User: A tryptophan wedged between two prolines marks one loop of the site on this lipid-binding protein from a Flavobacteriaceae bacterium.

The target is: MQVPFFHIRKTSILILAMLFSFNGHAQENWRLKKDRNGVKIYSRDYPNSKFKEYKAIMVVKTSLQEVKAIVLDADNLKNWNYKTSKSKLVKKIDENKFIFYLFNDMPWPVLNRDHVSDVAVTYPNDKSIRINISPNNDILPENKGTVRITNFKGFWLLEETSKGISITHQLFGDPEGGVPAWLVNSQLVKSPYTSFNNLKDLLENKDD

The starting nanobody, numbered sequentially along its chain, is: EVQLVESGGGLVQAGGSLRLSCVASGITLEDDFLAWYRQPPGNERDWVATIYDDKSLLADSVKGRFTVSRDNAKNTLYLQMNSLEPEDTATYYCWDDEDKIWGQGTLVTVSS

This is the structural model for those sequences.
Amino acid sequence: MQVPFFHIRKTSILILAMLFSFNGHAQENWRLKKDRNGVKIYSRDYPNSKFKEYKAIMVVKTSLQEVKAIVLDADNLKNWNYKTSKSKLVKKIDENKFIFYLFNDMPWPVLNRDHVSDVAVTYPNDKSIRINISPNNDILPENKGTVRITNFKGFWLLEETSKGISITHQLFGDPEGGVPAWLVNSQLVKSPYTSFNNLKDLLENKDD
Amino acid sequence: EVQLVESGGGLVQAGGSLRLSCVASGITLEDDFLAWYRQPPGNERDWVATIYDDKSLLADSVKGRFTVSRDNAKNTLYLQMNSLEPEDTATYYCWDDEDKIWGQGTLVTVSS
Repeated sequence: MQVPFFHIRKTSILILAMLFSFNGHAQENWRLKKDRNGVKIYSRDYPNSKFKEYKAIMVVKTSLQEVKAIVLDADNLKNWNYKTSKSKLVKKIDENKFIFYLFNDMPWPVLNRDHVSDVAVTYPNDKSIRINISPNNDILPENKGTVRITNFKGFWLLEETSKGISITHQLFGDPEGGVPAWLVNSQLVKSPYTSFNNLKDLLENKDD
Repeated sequence: EVQLVESGGGLVQAGGSLRLSCVASGITLEDDFLAWYRQPPGNERDWVATIYDDKSLLADSVKGRFTVSRDNAKNTLYLQMNSLEPEDTATYYCWDDEDKIWGQGTLVTVSS
């Protein structure tokens, strides 16, 4: 004979947990590191890593399609993304799936890094676009003198709001190669802050 | 005009100390990756130190003898050189990795 379950107590716990998550978007162990020029940068620890994750947020008066077009223009990422000296569309698989190659300059004595990513576009609803970024470690050979980053994960989230398009970029990456964590983590603010300001300039100066 | 200007070089005897300064104008050094390099006579330019915020990396040849620091209020990068050796004789340059700008250099000569 089965004993009755404690449904009421579990239901009460779930309701209380949902109330705490109302303000949790910026509260999930995210620490605000910079809030300037309309750009906010947060960082947090990443599970099982000495390297941190960042989140960058801004709102720009533009359209979802204009932001999507710039973010997905692989060949031109090098023109606005921080310390990116090479960027290329490796392959367009379909309208929502791409393979990108990026090469990032590092300060001496750290070797330069590159990575190859699967880029997947999804539409959570009719007012948002999510662009997922994950490693593609099999399609391109490594280059001598460059460290291939193979452990990274991130996304862009583009959302219509009453004030414009909210643009969120979240990224974790292990730089490989035994680089001290403080060196990598010290760039977690400068990199996305610079890239977001450049992106904002492109979006604000574009003909509509 | 954007420039980096090093100073504080000179002649010093082995075992002595010098403090080099690199003052920026036309740009702000705050929140930049900054570095010191040196070029011994007749040789290539060698990396000495890199600093970001309050943390630094030093070349093995100078660890324990040199310290790099910065003063954001003065827009200035420093290199404190202690226990100088004749092998430290070089022209010392500062480098801003964000703006890709070299200073003009300051000569350090260490006599035996």

How do they meet?

Expert: Every structure and outcome here is an in silico prediction, and none is a measurement. Binder Trp47 lies against that loop's Trp108 and Pro109, while binder Thr50 hydrogen-bonds to the Trp108 backbone. The nanobody also reaches target Tyr82, Lys83 and a helical stretch from Trp182 to Lys190.

User: Does Tyr52Phe + Asp97Glu leave binding unchanged?

Expert: No, predicted binding goes down. In the parent, the best design so far, CDR2's Tyr52 hydrogen-bonds to the backbone of target Ser186, and CDR3's Asp97 forms a salt bridge with target Lys83. Phenylalanine lacks the hydroxyl and glutamate reaches farther, but without a reliable pose neither can be blamed.

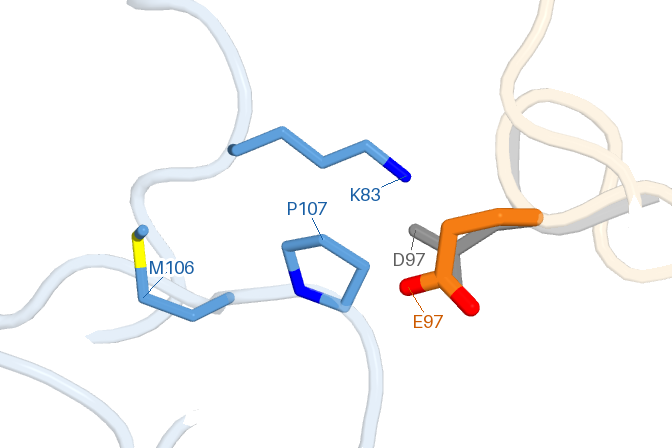
Asp97Glu beside target Lys83, Met106 and Pro107, with the old side chain gray, the new one orange and target residues blue. Here and below, any dashes link polar atoms that lie close in one sampled model; the text follows the consensus of the predictions, so the two can differ.

User: Does the nanobody bind better with Phe33Asn + Ser56Asn?

Expert: No, it is predicted to bind far worse, with no dependable pose. Phe33 in CDR1 rests on target Pro107, Leu183 and Gln187, whereas Ser56 in CDR2 only grazes target Trp182. Losing the ring from that largely nonpolar patch is the likelier cause.

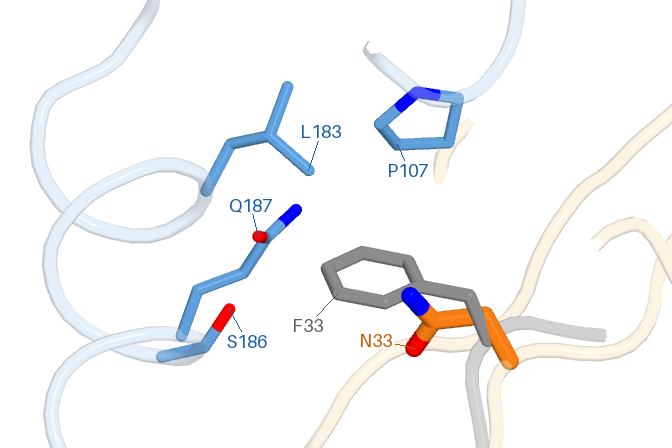
Phe33Asn, overlaid on the parent's pose, near target Pro107, Leu183 and Gln187.

User: How does Phe33Met + Asp97Lys affect the bound state?

Expert: It is strongly destabilised in the prediction, and its geometry is uncertain. Methionine is hydrophobic but lacks the flat face Phe33 offers target Pro107. Lysine replaces the acidic partner of target Lys83 with a like charge. Either could hurt.

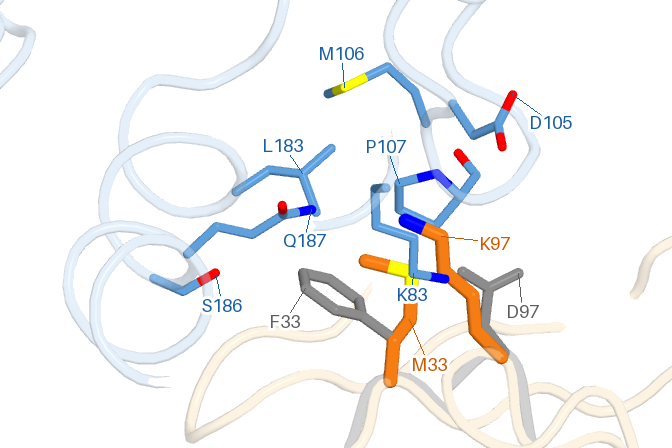
Phe33Met + Asp97Lys, overlaid on the parent's pose, near target Lys83, Pro107 and Leu183.

User: Is binding preserved with Asp31Leu + Lys100Arg?

Expert: No, predicted binding is greatly reduced, and no trustworthy pose emerges. CDR1's Asp31 holds target Lys190 through a backbone hydrogen bond, which leucine could also make. CDR3's Lys100 is already near the positive charge of target Lys83, and arginine keeps that mismatch. These contacts don't explain so large a drop.

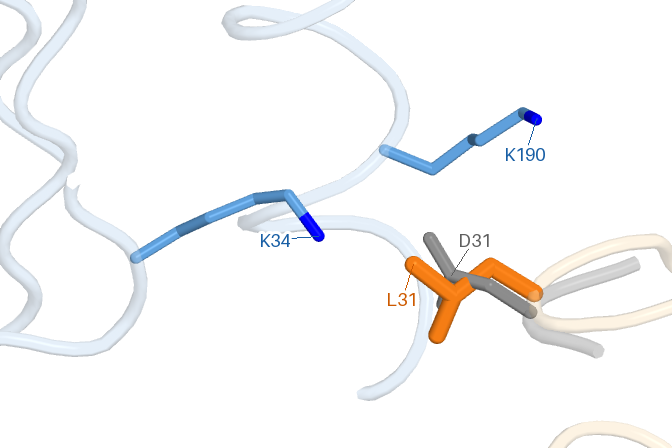
Asp31Leu near target Lys34 and Lys190.

User: Does Phe33Tyr + Thr50Lys weaken the interaction?

Expert: Yes, the modelled interaction is much weaker, and the nanobody cannot be placed reliably. Tyrosine keeps the ring at 33. Lysine puts a long, charged chain where CDR2's compact Thr50 bonds to the target's Trp108 backbone, so it seems the more disruptive replacement.

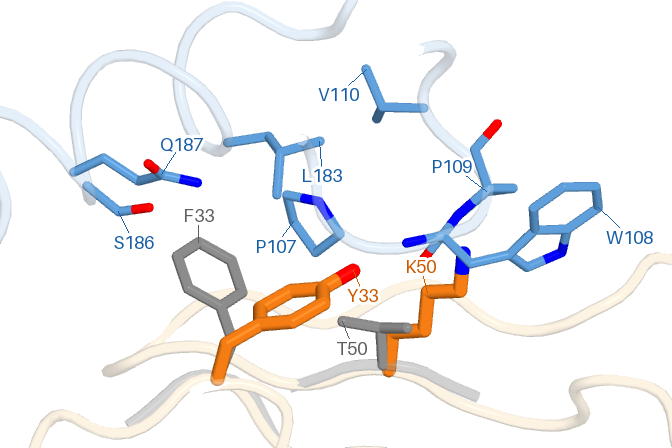
Phe33Tyr + Thr50Lys, overlaid on the parent's pose, near target Pro107, Trp108 and Gln187.

User: Is binding unchanged by Lys55Glu + Asp97Glu?

Expert: No, it is expected to fall. Lys55 in CDR2 leans on target Trp182, and Asp97 pairs with target Lys83; where the glutamates sit is unresolved. Both designs carrying Asp97Glu lose ground, hinting that a longer acid fits poorly there.

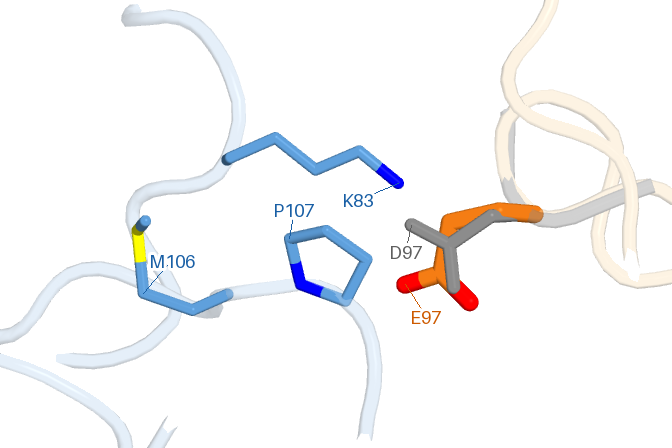
Asp97Glu next to target Lys83, Met106 and Pro107.

User: Does Lys55Glu + Leu57Met give better binding?

Expert: No, predicted binding is about the same, so the parent stays. Glu55 touches target Trp182 as lysine does, suggesting that charge matters little here and casting more suspicion on Asp97Glu. Met57 in CDR2 keeps leucine's contacts with target Pro109 and Trp182 and adds Leu183, without evident benefit.

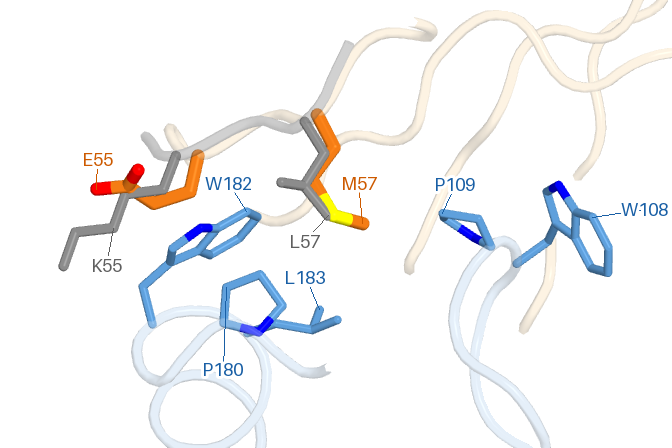
Lys55Glu + Leu57Met by target Pro109, Trp182 and Leu183.

User: What does Phe33Trp + Asp97Trp do to the bound state?

Expert: The modelled bound state is stabilised, and this design becomes the parent. Trp33 covers the same target residues as phenylalanine. Trp97 gives up the salt bridge to target Lys83 but keeps the backbone hydrogen bond, and spreads across Lys83, Asp105, Met106 and Pro107. Binder Glu98 also gains a backbone bond to Lys83. The broader packing plausibly outweighs the lost charge pair, though the two tryptophans arrive together.

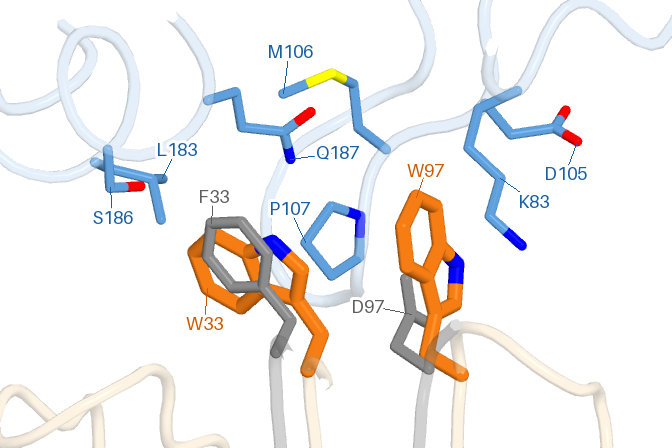
Phe33Trp + Asp97Trp among target Lys83, Asp105, Met106, Pro107, Leu183 and Gln187.

User: Does binding survive Trp33Gln + Trp97Met?

Expert: It is sharply reduced in the prediction, with no credible pose. Both parent rings lie against target Pro107, and proline packs well on aromatic faces. Slimmer, flexible chains probably cannot supply that surface.

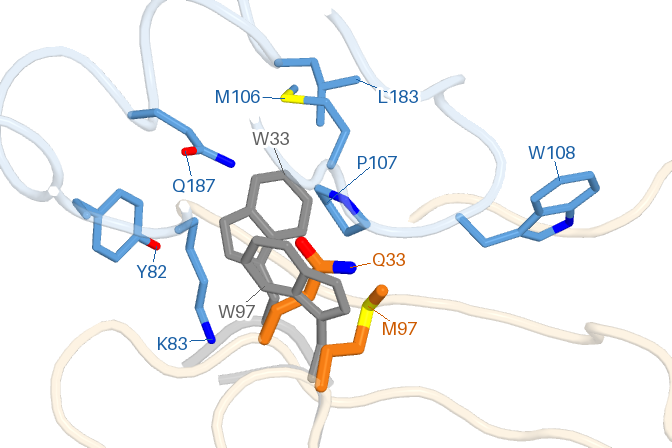
Trp33Gln + Trp97Met, overlaid on the parent's pose, near target Lys83, Pro107 and Leu183.

User: Is the interaction weakened by Trp33Tyr + Lys55Asn?

Expert: No, it is predicted to tighten, and both replacements carry forward. Tyr33 still rests on target Pro107 and Leu183, and adds hydrogen bonds to Ser186 and Gln187. A ring with a polar tip appears to suit this mixed surface, which points to Thr50Lys as the problem in the earlier Tyr33 design. Asn55 stays against target Trp182. Elsewhere, binder Leu57 picks up target Pro180, while binder Asp32 loses its salt bridge to Lys190.

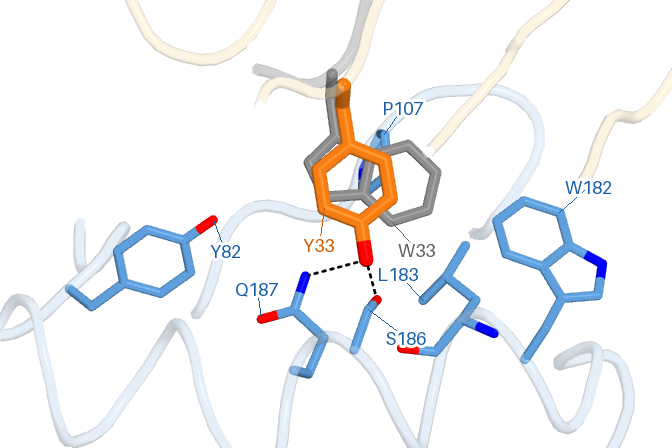
Trp33Tyr facing target Pro107, Leu183, Ser186 and Gln187.

User: Does Tyr52Trp + Leu57Ile leave binding as it is?

Expert: No, computed binding drops steeply. Trp52 keeps tyrosine's contact with target Ser186 but loses Trp182. Ile57 makes no consistent contact, where leucine meets target Pro109, Pro180 and Trp182. In CDR1, Asp31 switches its salt bridge from target Lys190 to Lys34, Asp32 regains Lys190, and Tyr33 packs against Gln187. Those shifts apparently cannot make up for CDR2's lost packing.

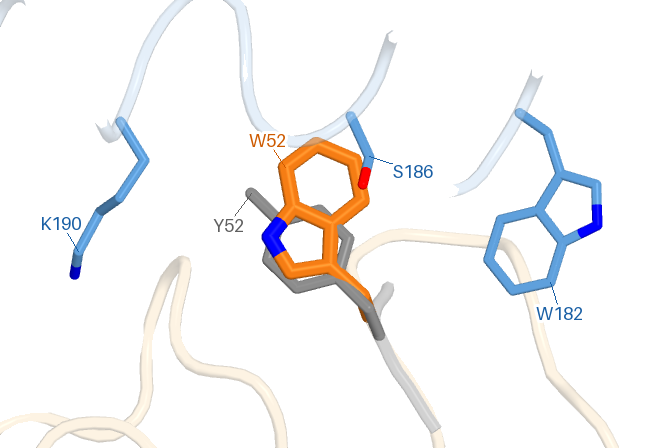
Tyr52Trp near target Trp182, Ser186 and Lys190.

User: Does the nanobody bind better with Asn55Asp + Leu57Ile?

Expert: Yes, predicted binding improves, making this the parent. Asp55 remains on target Trp182, and here Ile57 keeps leucine's contacts with Pro109, Pro180 and Trp182. Binder Tyr33 additionally touches target Lys190. Such similar contacts don't readily explain the gain, but isoleucine can evidently fit, so the bulky Trp52 is the likelier culprit in the previous design.

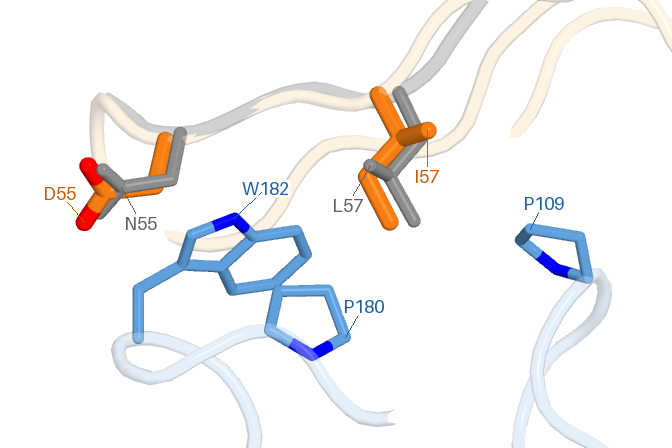
Asn55Asp + Leu57Ile against target Pro109, Pro180 and Trp182.

User: How would you characterise the impact of Asp32Gln + Glu98Asp on the bound state?

Expert: It is stabilised in the model, and the pair joins the parent. CDR1's Asp32 only brushes target Lys190, whereas the longer Gln32 hydrogen-bonds to it. CDR3's Asp98 keeps glutamate's hydrogen bonds to target Tyr82 and Lys83 and its salt bridge to Lys190, but packs against Lys83 instead of Tyr82 and Lys190. Binder Asp31 loses a salt bridge to Lys190, and Tyr33 no longer touches that lysine. The polar groups may be better arranged, though neither replacement is tested alone.

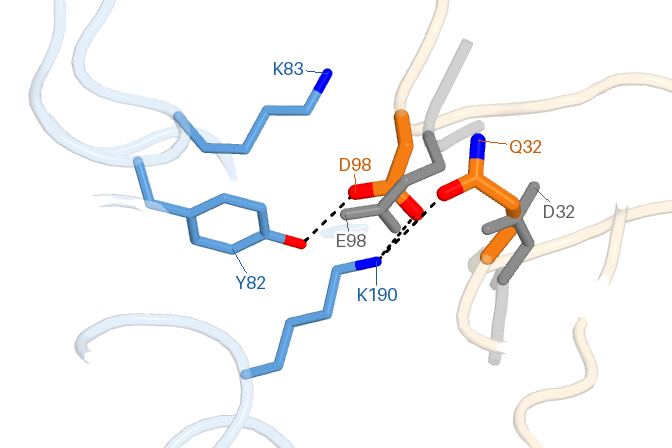
Asp32Gln + Glu98Asp around target Tyr82, Lys83 and Lys190.

User: Is binding preserved in the Asp31Gly + Tyr52Phe variant?

Expert: Yes, predicted binding is essentially preserved, and the parent is retained. Gly31 loses the salt bridge to target Lys34 but keeps the backbone bond to Lys190. Phe52 lies on target Trp182 and Ser186 just as tyrosine does. Both the acid and the hydroxyl look dispensable in this setting.

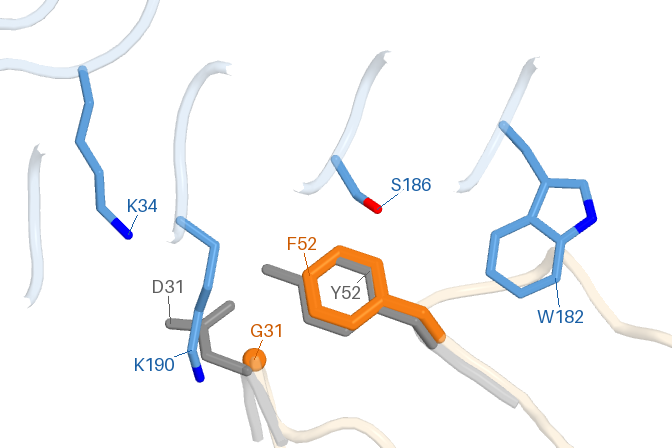
Asp31Gly + Tyr52Phe near target Lys34, Trp182, Ser186 and Lys190.

User: Does Trp97Asp + Asp98Glu weaken the interaction?

Expert: Yes, the predicted interaction weakens greatly. Both positions return to their starting residues. Asp97 recovers the salt bridge to target Lys83 and still touches Pro107, but loses the packing on Lys83, Asp105 and Met106. Glu98 keeps its bond to target Tyr82 yet loses the Lys83 backbone bond and the Lys190 salt bridge. Binder Lys100 again sits near the like-charged Lys83. The restored charge pair seems a poor trade for all this.

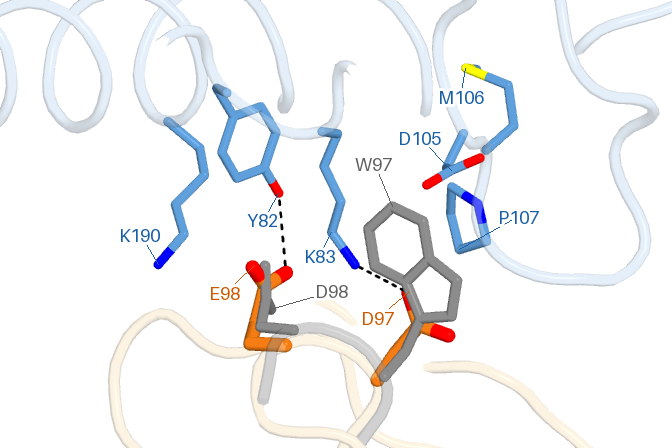
Trp97Asp + Asp98Glu beside target Tyr82, Lys83, Asp105, Met106, Pro107 and Lys190.

User: Which design comes out best overall?

Expert: The one carrying Asp32Gln + Phe33Tyr + Lys55Asp + Leu57Ile + Asp97Trp + Glu98Asp. It is predicted to bind far better than the start, with a confidently modelled interface.

Its sequence is: EVQLVESGGGLVQAGGSLRLSCVASGITLEDQYLAWYRQPPGNERDWVATIYDDDSILADSVKGRFTVSRDNAKNTLYLQMNSLEPEDTATYYCWDWDDKIWGQGTLVTVSS

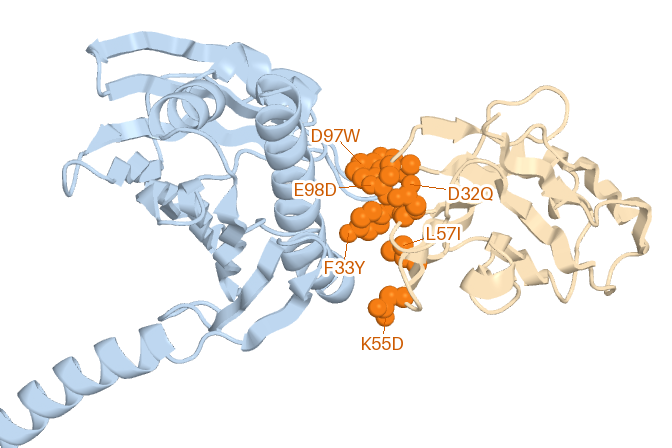
The whole final complex, with the target pale blue, the nanobody pale orange and side chains that differ from the start as orange spheres.

User: What does this target want from a binder?

Expert: The predictions favor aromatic rings around target Pro107: tryptophan at binder position 97, spanning Lys83 and the Asp105 to Pro107 stretch, and tyrosine at 33, bonding to Ser186 and Gln187. They favor Gln32 and Asp98 as partners for target Lys190, with Asp98 also holding Tyr82 and Lys83.

Target Trp182 is well served by tyrosine or phenylalanine at 52 and a hydrophobic chain such as isoleucine at 57. Position 55 accepts several polar residues, with aspartate in the best design. Trp47 and Thr50 are worth keeping against the target's Trp108 loop.

The replacements to avoid, each seen only in paired changes, are non-aromatic residues at 33, lysine at 50, tryptophan at 52, anything tried at 97 in place of tryptophan, and Asp31Leu together with Lys100Arg.